User: A glutamate near the end of a target helix is held by two heavy-chain loops of this antibody Fv at once. The target is an SDR family NAD(P)-dependent oxidoreductase from Bacteroidota, possibly just one domain of it.

Target sequence: MKNVLVTGANKGIGFEVAKQLAELGYFVFLGCRDLKKGLEAVDSLKELDILNVEALKIDVSDLASVREAASVLTSKIEVLDVLINAGSLESR

Starting Fv: VH: EVQLVESGGGLVQPGGSLRLSCSASGFTFSNHSMHWVRQVPGKGLVWISFTSHLGDNTAYADSVRGRFIISRDNAKNTLYLEMNNLRGEDTAVYYCARLAGSYNDWGQGTLVTVSS VL: DIQLTQSPDSLAVSLGERATINCKSSQSLNYGFSSYSVLNWYQQRPGQPPRLLIHWASFRASGVPDRFSGSGFGTDFTLTITSLQAEDVAIYYCQQGLNNVATFGQGTKLEIK

In silico complex, binder last:
């Protein structure tokens, strides 16, 4: 199973991208600076029987946060196959 | 505003049947699993049954399996509980609830009294 | 089936003091591979439906005062109420939201001493 991180994924375009990737069979880390909001997003996907998701606290503007997120990912997976920064997608 | 409104409670003799309804509004009902929870007056909350957002996956507490049937009509935003072969220990207030992770939506409950 | 056992069944605590309620699950409540547990805490005052206090073991629900906090993961969880107020007199329940079976603990009655 391929692993994907989508940042800014608790709402909007990032959430929709995370949802669609999970529906395609990827394991999706739903990245969000506010972990509470990330867990709420996971709840809404769980209610749709989309279970191959997990919230990850990450603020891409904060180096310490990025380091913590990288440490968490290293403990859970060997390879991150795809990284999507939804903030970049929305700025287009 | 989320609202859940139960109805259909009442007095019934042992061995009888009732059907409870729960009308939902203020959220997209078909996107959420739903639960029935009961409470004997003066006692604790006891989970009874679950249905998935499309109604294709259900679960029951051992105490009601084979006697109670949960169902939903997503076109009418309504959850149901068909209760058969009722017993004295089924006397309780029955709550309709949305209880997944961060969700906390409860009705006011409907009383079912099973008495001879 | 997941079973939740609370302790104590009841407690009496003086106003302004600290109350601690424990919940133990027969199975891990961790969601997927995560460290996050789907364990909720509810408050129920007489004649009212339950009110969510804590979700995902440690996150306060909207409008819940800071004196309520939750901790734990896996199988062992704690609800802590600091600076106890008169309005905190209620029955408290833990509840798991992990799977198709939403299980409640038996409840803990909190009284003012």
């Amino acid at each position: 199973m391929k692993n994907v991180l989508v940042t800014g994924a608790n709402k909007g375009i990032g959430f929709e991208v995370a949802k669609q990737l999970a529906e395609l069979g990827y394991f999706v880390f739903l990245g969000c600076r506010d972990l509470k909001k990330g867990l709420e997003a996971v709840d809404s996907l769980k209610e749709l029987d989309i279970l191959n998701v997990e919230a990850l606290k990450i603020d891409v503007s904060d180096l310490a946060s990025v380091r913590e997120a990288a440490s968490v990912l290293t403990s859970k997976i060997e390879v991150l196959d795809v990284l999507i920064n939804a903030g970049s997608l929305e700025s287009r | 505003e989320v609202q859940l409104v139960e109805s259909g409670g009442g007095l019934v003799q042992p061995g009888g049947s009732l059907r409870l309804s729960c009308s939902a509004s203020g959220f997209t009902f078909s996107n959420h699993s739903m639960h029935w929870v009961r409470q004997v007056p003066g006692k604790g909350l006891v989970w009874i049954s679950f249905t998935s957002h499309l109604g294709d996956n259900t679960a029951y507490a051992d105490s009601v399996r084979g006697r109670f049937i949960i169902s939903r009509d997503n076109a009418k935003n309504t959850l149901y509980l068909e209760m058969n072969n009722l017993r004295g220990e089924d006397t309780a207030v029955y709550y309709c609830a949305r209880l997944a992770g961060s969700y906390n939506d409860w009705g006011q409950g409907t009383l079912v009294t099973v008495s001879s | 089936d997941i079973q939740l056992t609370q302790s104590p069944d009841s407690l009496a605590v003086s106003l302004g003091e600290r109350a601690t309620i424990n919940c133990k699950s027969s199975q891990s409540l961790n969601y997927g591979f995560s460290s996050y547990s789907v364990l909720n805490w509810y408050q129920q005052r007489p004649g009212q439906p339950p009110r969510l206090l804590i979700h995902w073991a440690s996150f306060r629900a909207s409008g819940v005062p800071d004196r309520f906090s939750g901790s734990g993961f896996g199988t062992d969880f704690t609800l802590t109420i600091t600076s106890l107020q008169a309005e905190d007199v209620a029955i408290y329940y833990c509840q798991q939201g992990l799977n198709n079976v939403a299980t409640f603990g038996q409840g803990t009655k909190l009284e003012i001493k």

How should I read the results?

Expert: Every structure and effect here comes from a prediction model, not from measurement. Numbering runs sequentially along each chain. Binder residues carry VH or VL, and unlabelled ones, like that glutamate, E47, are the target's. Each step is compared with the reference, the best design so far.

User: VH S102, in CDR-H3, rests against E40 and hydrogen-bonds to D43 through both backbone and side chain. Is the VH S102→N variant predicted to bind worse than the starting design?

Expert: No, they're comparable, so the start remains the reference. Asparagine keeps the E40 contact but loses both bonds to D43, which suggests those bonds are dispensable.

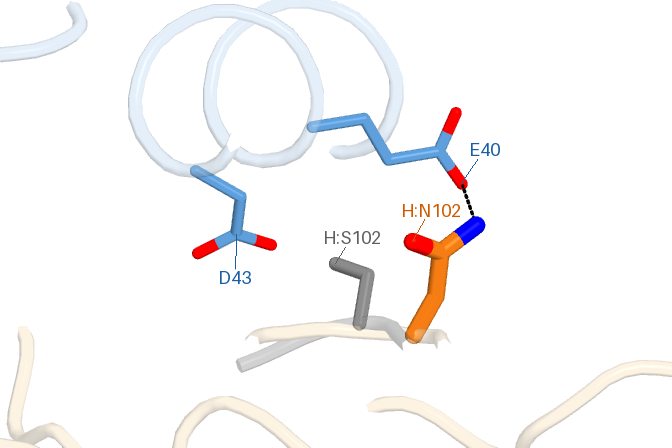
VH S102→N beside E40 and D43, with the old side chain gray, the new one orange and target residues blue. The close-ups each come from a single predicted structure, whose polar contacts are dashed; the discussion ignores those that don't recur across predictions.

User: VL F59, in CDR-L2, lies against L35, K36 and L39. Would VL F59→V disrupt binding in the model?

Expert: Yes, severely, and the model cannot place the variant with confidence. Valine is hydrophobic but probably too short to cover two leucines and a lysine's hydrocarbon stem.

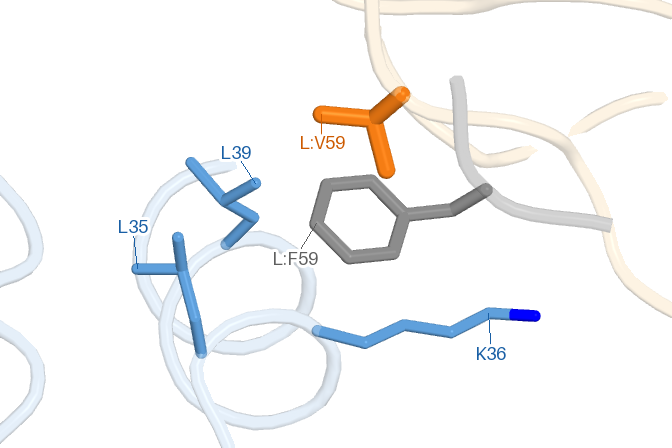
VL F59→V with L35, K36 and L39.

User: VH H53, in CDR-H2, leans on L48. Say we engineer in VH H53→I. Predicted gain, loss, or no real change?

Expert: A large loss, with no reliable pose to inspect. Isoleucine might seem a natural partner for leucine, but the site may need histidine's flat shape or polar nitrogens.

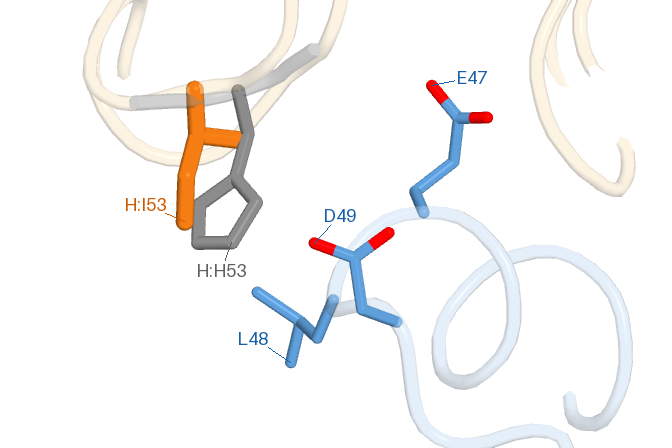
VH H53→I, laid onto the earlier design's pose, with E47, L48 and D49.

User: Back to VL F59 and its L35, K36 and L39 patch. Is VL F59→E expected to bind worse than the reference?

Expert: Yes, far worse, again without a trustworthy pose. Glutamate could in principle pair with K36, but it puts charge against two leucines. Together with valine, this points to a need for a broad nonpolar surface.

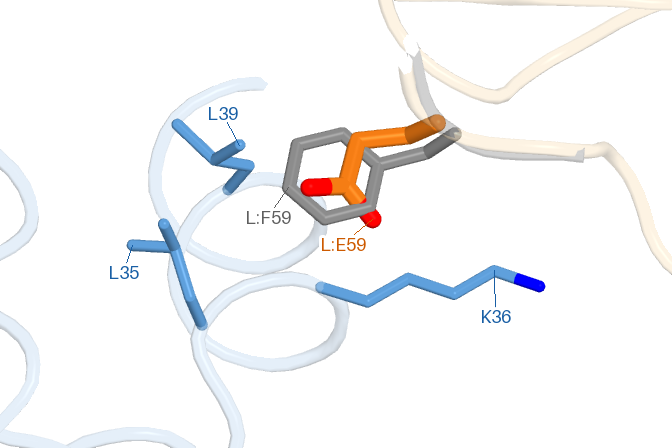
VL F59→E, laid onto the earlier design's pose, with L35, K36 and L39.

User: VH A100, in CDR-H3, sits against E47. Would VH A100→H disrupt predicted binding?

Expert: Yes, badly. No dependable pose emerges, so the cause is uncertain, but a space that suits a methyl group may have no room for a ring.

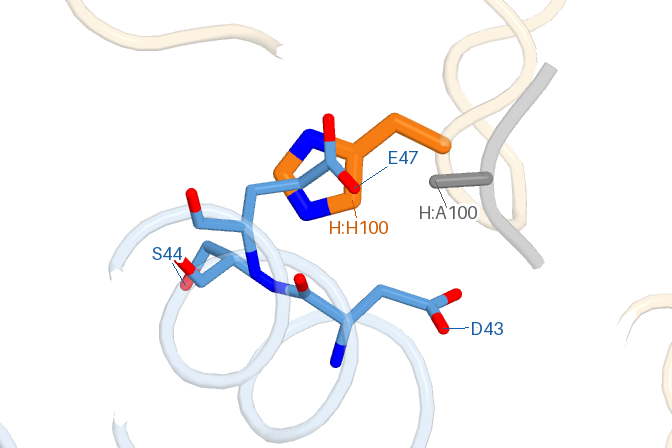
VH A100→H, laid onto the earlier design's pose, with D43, S44 and E47.

User: VL S34, in CDR-L1, contacts E54 and bonds to it through its backbone. With VL S34→R, does the model see gain, loss, or no real change?

Expert: No real change, so the reference stays. Arginine only grazes E54 and K76. Meanwhile VL S35 gains a hydrogen bond to E54, and VL F33 picks up F29 and I77, perhaps compensating for the lost hold.

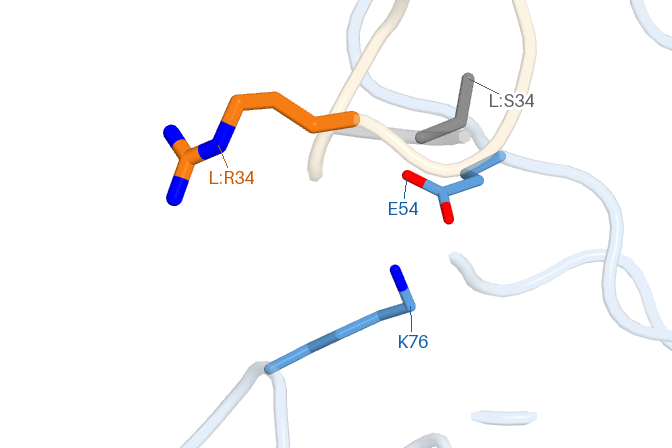
VL S34→R with E54 and K76.

User: VH H32, in CDR-H1, only brushes E47. Is VH H32→Y predicted to be the weaker binder?

Expert: No, it's better, and it becomes the reference. Tyrosine settles against E47, probably because its larger ring reaches a surface that histidine hardly meets.

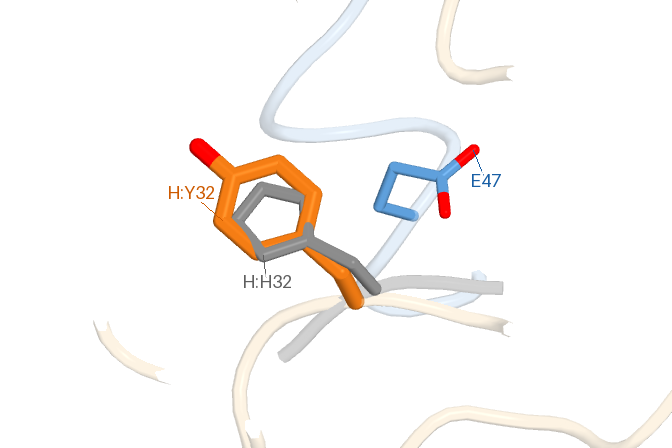
VH H32→Y beside E47.

User: VH Y103, in CDR-H3, now covers E40, D43 and S44. Would VH Y103→E disrupt binding in the model?

Expert: Yes, binding is disrupted. Glutamate keeps just a faint contact with S44, and VH S102 loses both bonds to D43. Giving up the ring and adding negative charge beside two acids may both contribute.

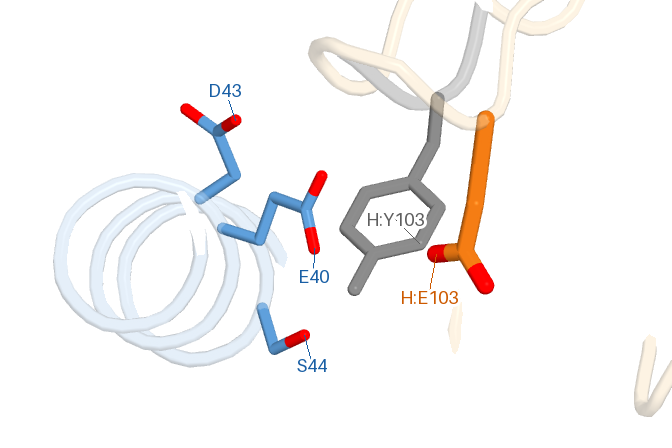
VH Y103→E with E40, D43 and S44.

User: VL Y31, in CDR-L1, rests on V42 and K46 and hydrogen-bonds to the L51 backbone. Say we make VL Y31→S. Predicted gain, loss, or no real change?

Expert: A large loss, and the pose becomes uncertain. Serine retains a hydroxyl, but presumably can neither reach L51 nor fill the ring's place.

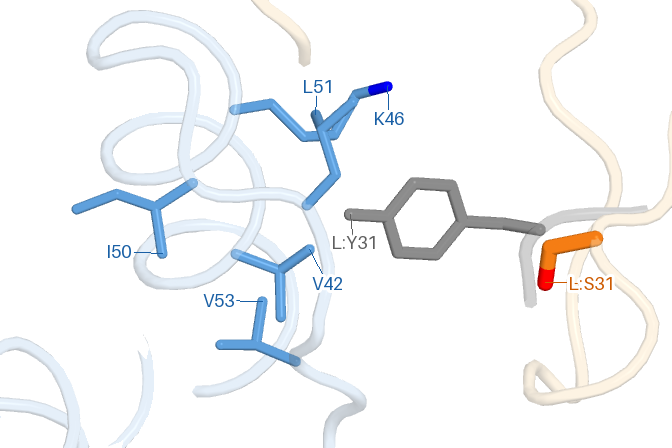
VL Y31→S, laid onto the earlier design's pose, with V42, K46, I50, L51 and V53.

User: VH S52, in CDR-H2, makes only glancing contact with D49. Is VH S52→K expected to bind worse than the reference?

Expert: No, it's better, and the swap joins VH Y32 in the reference. Lysine forms a salt bridge with D49, and VH H53 gains a hydrogen bond to the E47 backbone. Positive charge plausibly suits this spot, where the starting design has the acidic VH D56 close to D49.

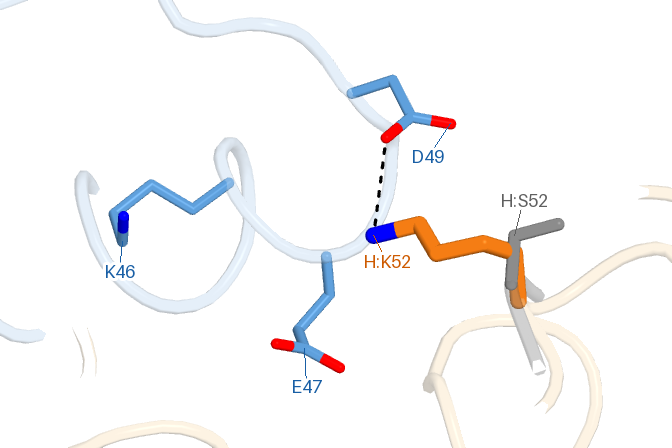
VH S52→K with K46, E47 and D49.

User: VH S33, in CDR-H1, bonds to E47 through both backbone and side chain. Would VH S33→F disrupt predicted binding?

Expert: Yes, it weakens it. The backbone bond survives, the ring lies against E47, and VH K52 adds packing against D49. That apparently doesn't repay the loss of the hydroxyl's bond to the carboxylate.

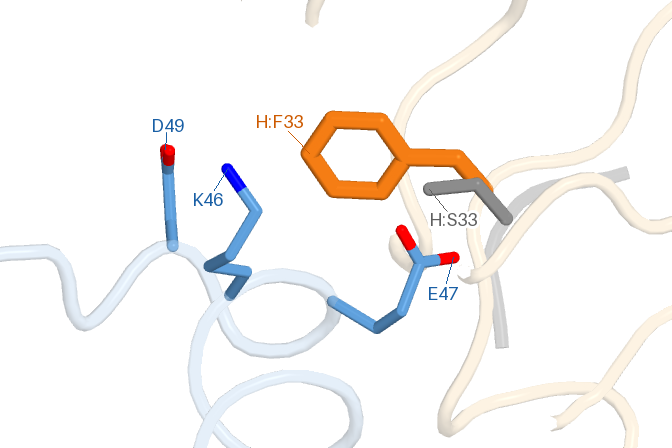
VH S33→F with K46, E47 and D49.

User: Take VL Y31 again, with its hold on V42, K46 and the L51 backbone. Does VL Y31→V give a computed gain, loss, or no real change?

Expert: A large loss. Valine loses all three contacts and merely skims E54, while VH Y103 comes away from S44. Neither a small polar nor a small nonpolar residue substitutes, so tyrosine's reach probably matters.

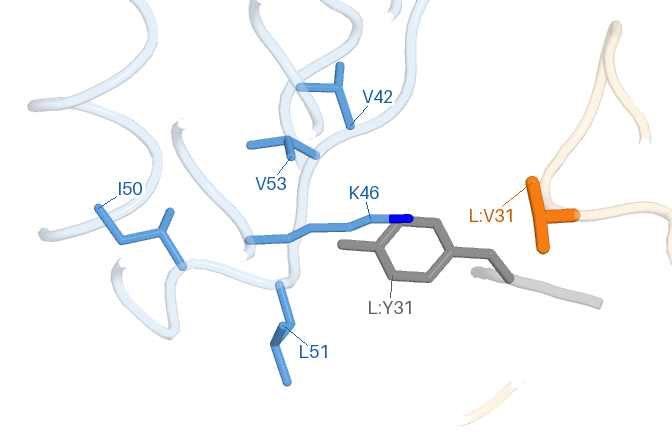
VL Y31→V with V42, K46, I50, L51 and V53.

User: VL H55, a framework residue, is in marginal contact with K36 and D43. Is VL H55→F predicted to bind worse?

Expert: No, it's better, and the reference takes it on alongside VH Y32 and VH K52. Phenylalanine nestles against K36 and E40. Both are charged at the tip, but their hydrocarbon stems likely favor a nonpolar ring.

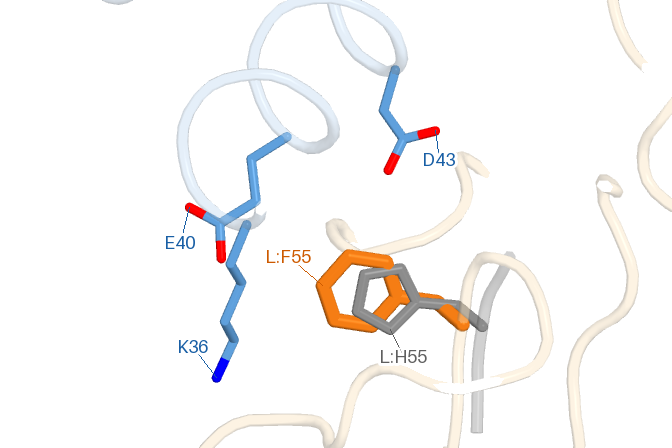
VL H55→F with K36, E40 and D43.

User: VH S102 still contacts E40 and bonds twice to D43. Would VH S102→A disrupt binding in the model?

Expert: No, binding looks undisturbed, and the reference keeps serine. Alanine preserves the E40 contact and the backbone bond to D43. As with asparagine, the serine hydroxyl seems to count for little.

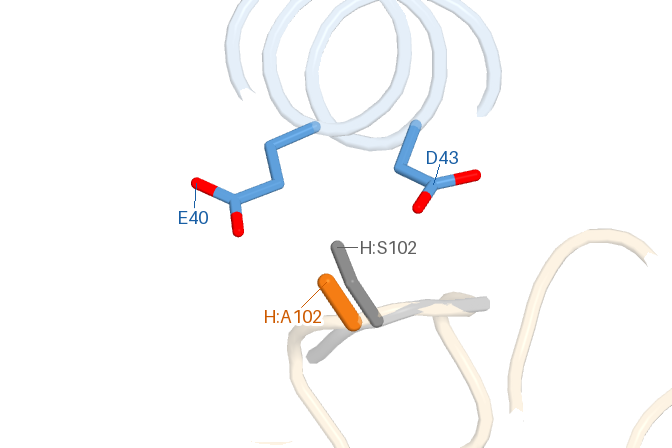
VH S102→A with E40 and D43.

User: VH N57, in CDR-H2, has no consistent contact with the target. Say we introduce VH N57→R. Predicted gain, loss, or no real change?

Expert: No real change, so it isn't kept. Arginine forms a salt bridge with D49, while VL F33 loses contact with F27. With VH K52 already paired to D49, a second positive charge may add little.

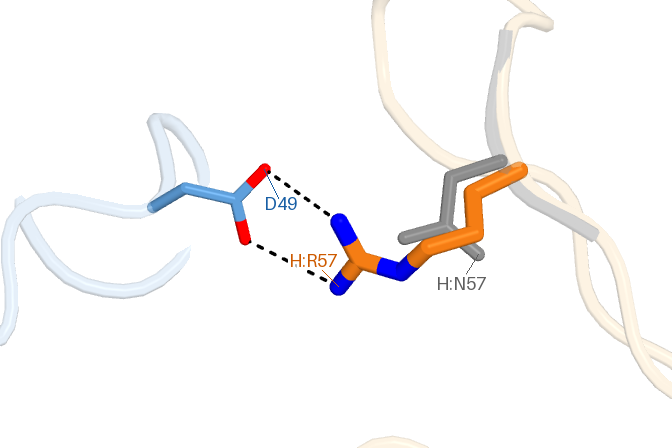
VH N57→R beside D49.

User: VL S35, in CDR-L1, just grazes K76. Is VL S35→D expected to bind worse than the reference?

Expert: No, they're comparable, and the reference stands. Aspartate finds no lasting partner, not even K76, and VL F33 again leaves F27. This position seems peripheral.

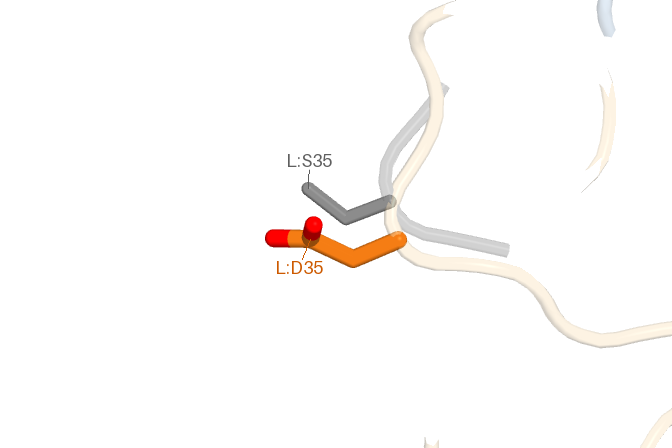
VL S35→D, with no target residue close enough to be drawn.

User: The reference has changed since VH Y103→E first came up, though the tyrosine still covers E40, D43 and S44. Would that swap disrupt predicted binding now?

Expert: No, this time binding looks about the same, and tyrosine stays. Glutamate again only skims S44, VH S102 loses its D43 bonds, and VL F33 loses F27. But VH S102 now bonds to E40. That bond, or the added VH K52 and VL F55, may cushion the swap, though nothing separates these explanations.

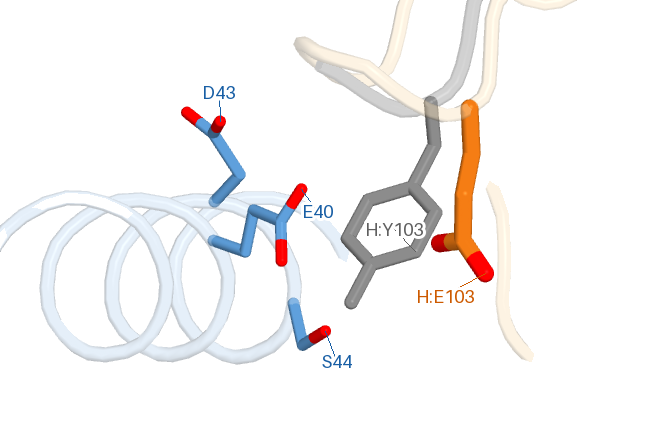
VH Y103→E with E40, D43 and S44.

User: VH L99, in CDR-H3, has only a slight contact with E47. For VL and VH otherwise unchanged, does VH L99→G give a computed gain, loss, or no real change?

Expert: A large loss. Glycine's contact with E47 is also slight, so direct contacts don't explain it. VH H53 loses its bond to the E47 backbone, and VH S102 both bonds to D43. Leucine may brace the loops from within, while glycine leaves a cavity and a more flexible backbone.

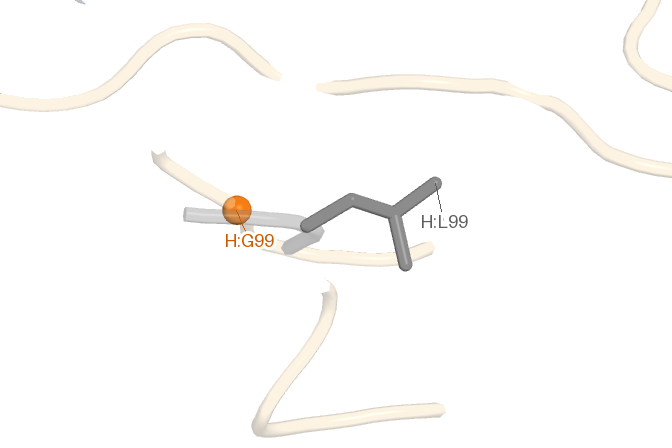
VH L99→G, with the old binder laid onto the new pose and no target residue close enough to be drawn.

User: Which design comes out best overall?

Expert: The one carrying VH H32→Y/S52→K and VL H55→F. It is predicted to bind far better than the start, with a confidently modelled interface. Each of these swaps turns a marginal contact into a firm one.

Final Fv: VH: EVQLVESGGGLVQPGGSLRLSCSASGFTFSNYSMHWVRQVPGKGLVWISFTKHLGDNTAYADSVRGRFIISRDNAKNTLYLEMNNLRGEDTAVYYCARLAGSYNDWGQGTLVTVSS VL: DIQLTQSPDSLAVSLGERATINCKSSQSLNYGFSSYSVLNWYQQRPGQPPRLLIFWASFRASGVPDRFSGSGFGTDFTLTITSLQAEDVAIYYCQQGLNNVATFGQGTKLEIK

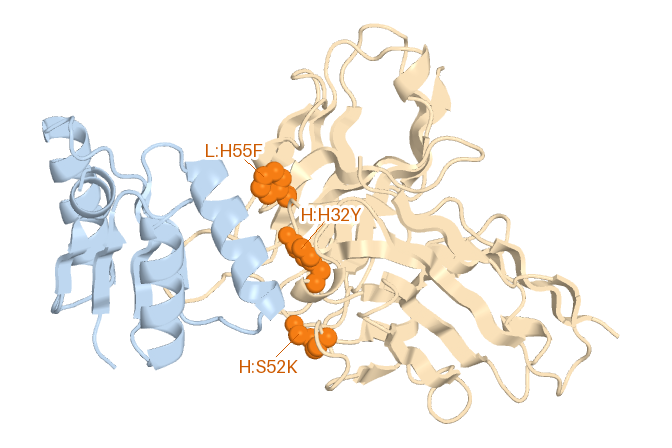
The whole final complex, with the target pale blue, the binder pale orange and side chains that differ from the start as orange spheres.

User: So what does this target want from a binder?

Expert: The predictions favor aromatic rings along the helix from L35 to K46: VL F59 over L35, K36 and L39, VL F55 on K36 and E40, and VL Y31 on V42 and K46, reaching the L51 backbone. VL Y36 and VL W56 lie on the same helix but go untested. VH Y103 helps in one background and matters little in another.

Around E47, they favor tyrosine at VH 32, a hydrogen-bonding serine at VH 33 and a small alanine at VH 100, with VH L99 as likely support. Histidine at VH 53 suits L48 and the E47 backbone, and lysine at VH 52 answers D49. VH 57, VH 102, VL 34 and VL 35 tolerate the swaps tried without benefiting.

They argue against shrinking VL Y31 or VL F59, putting an acid on the leucine patch, adding rings at VH 33 or VH 100, and placing isoleucine at VH 53 or glycine at VH 99.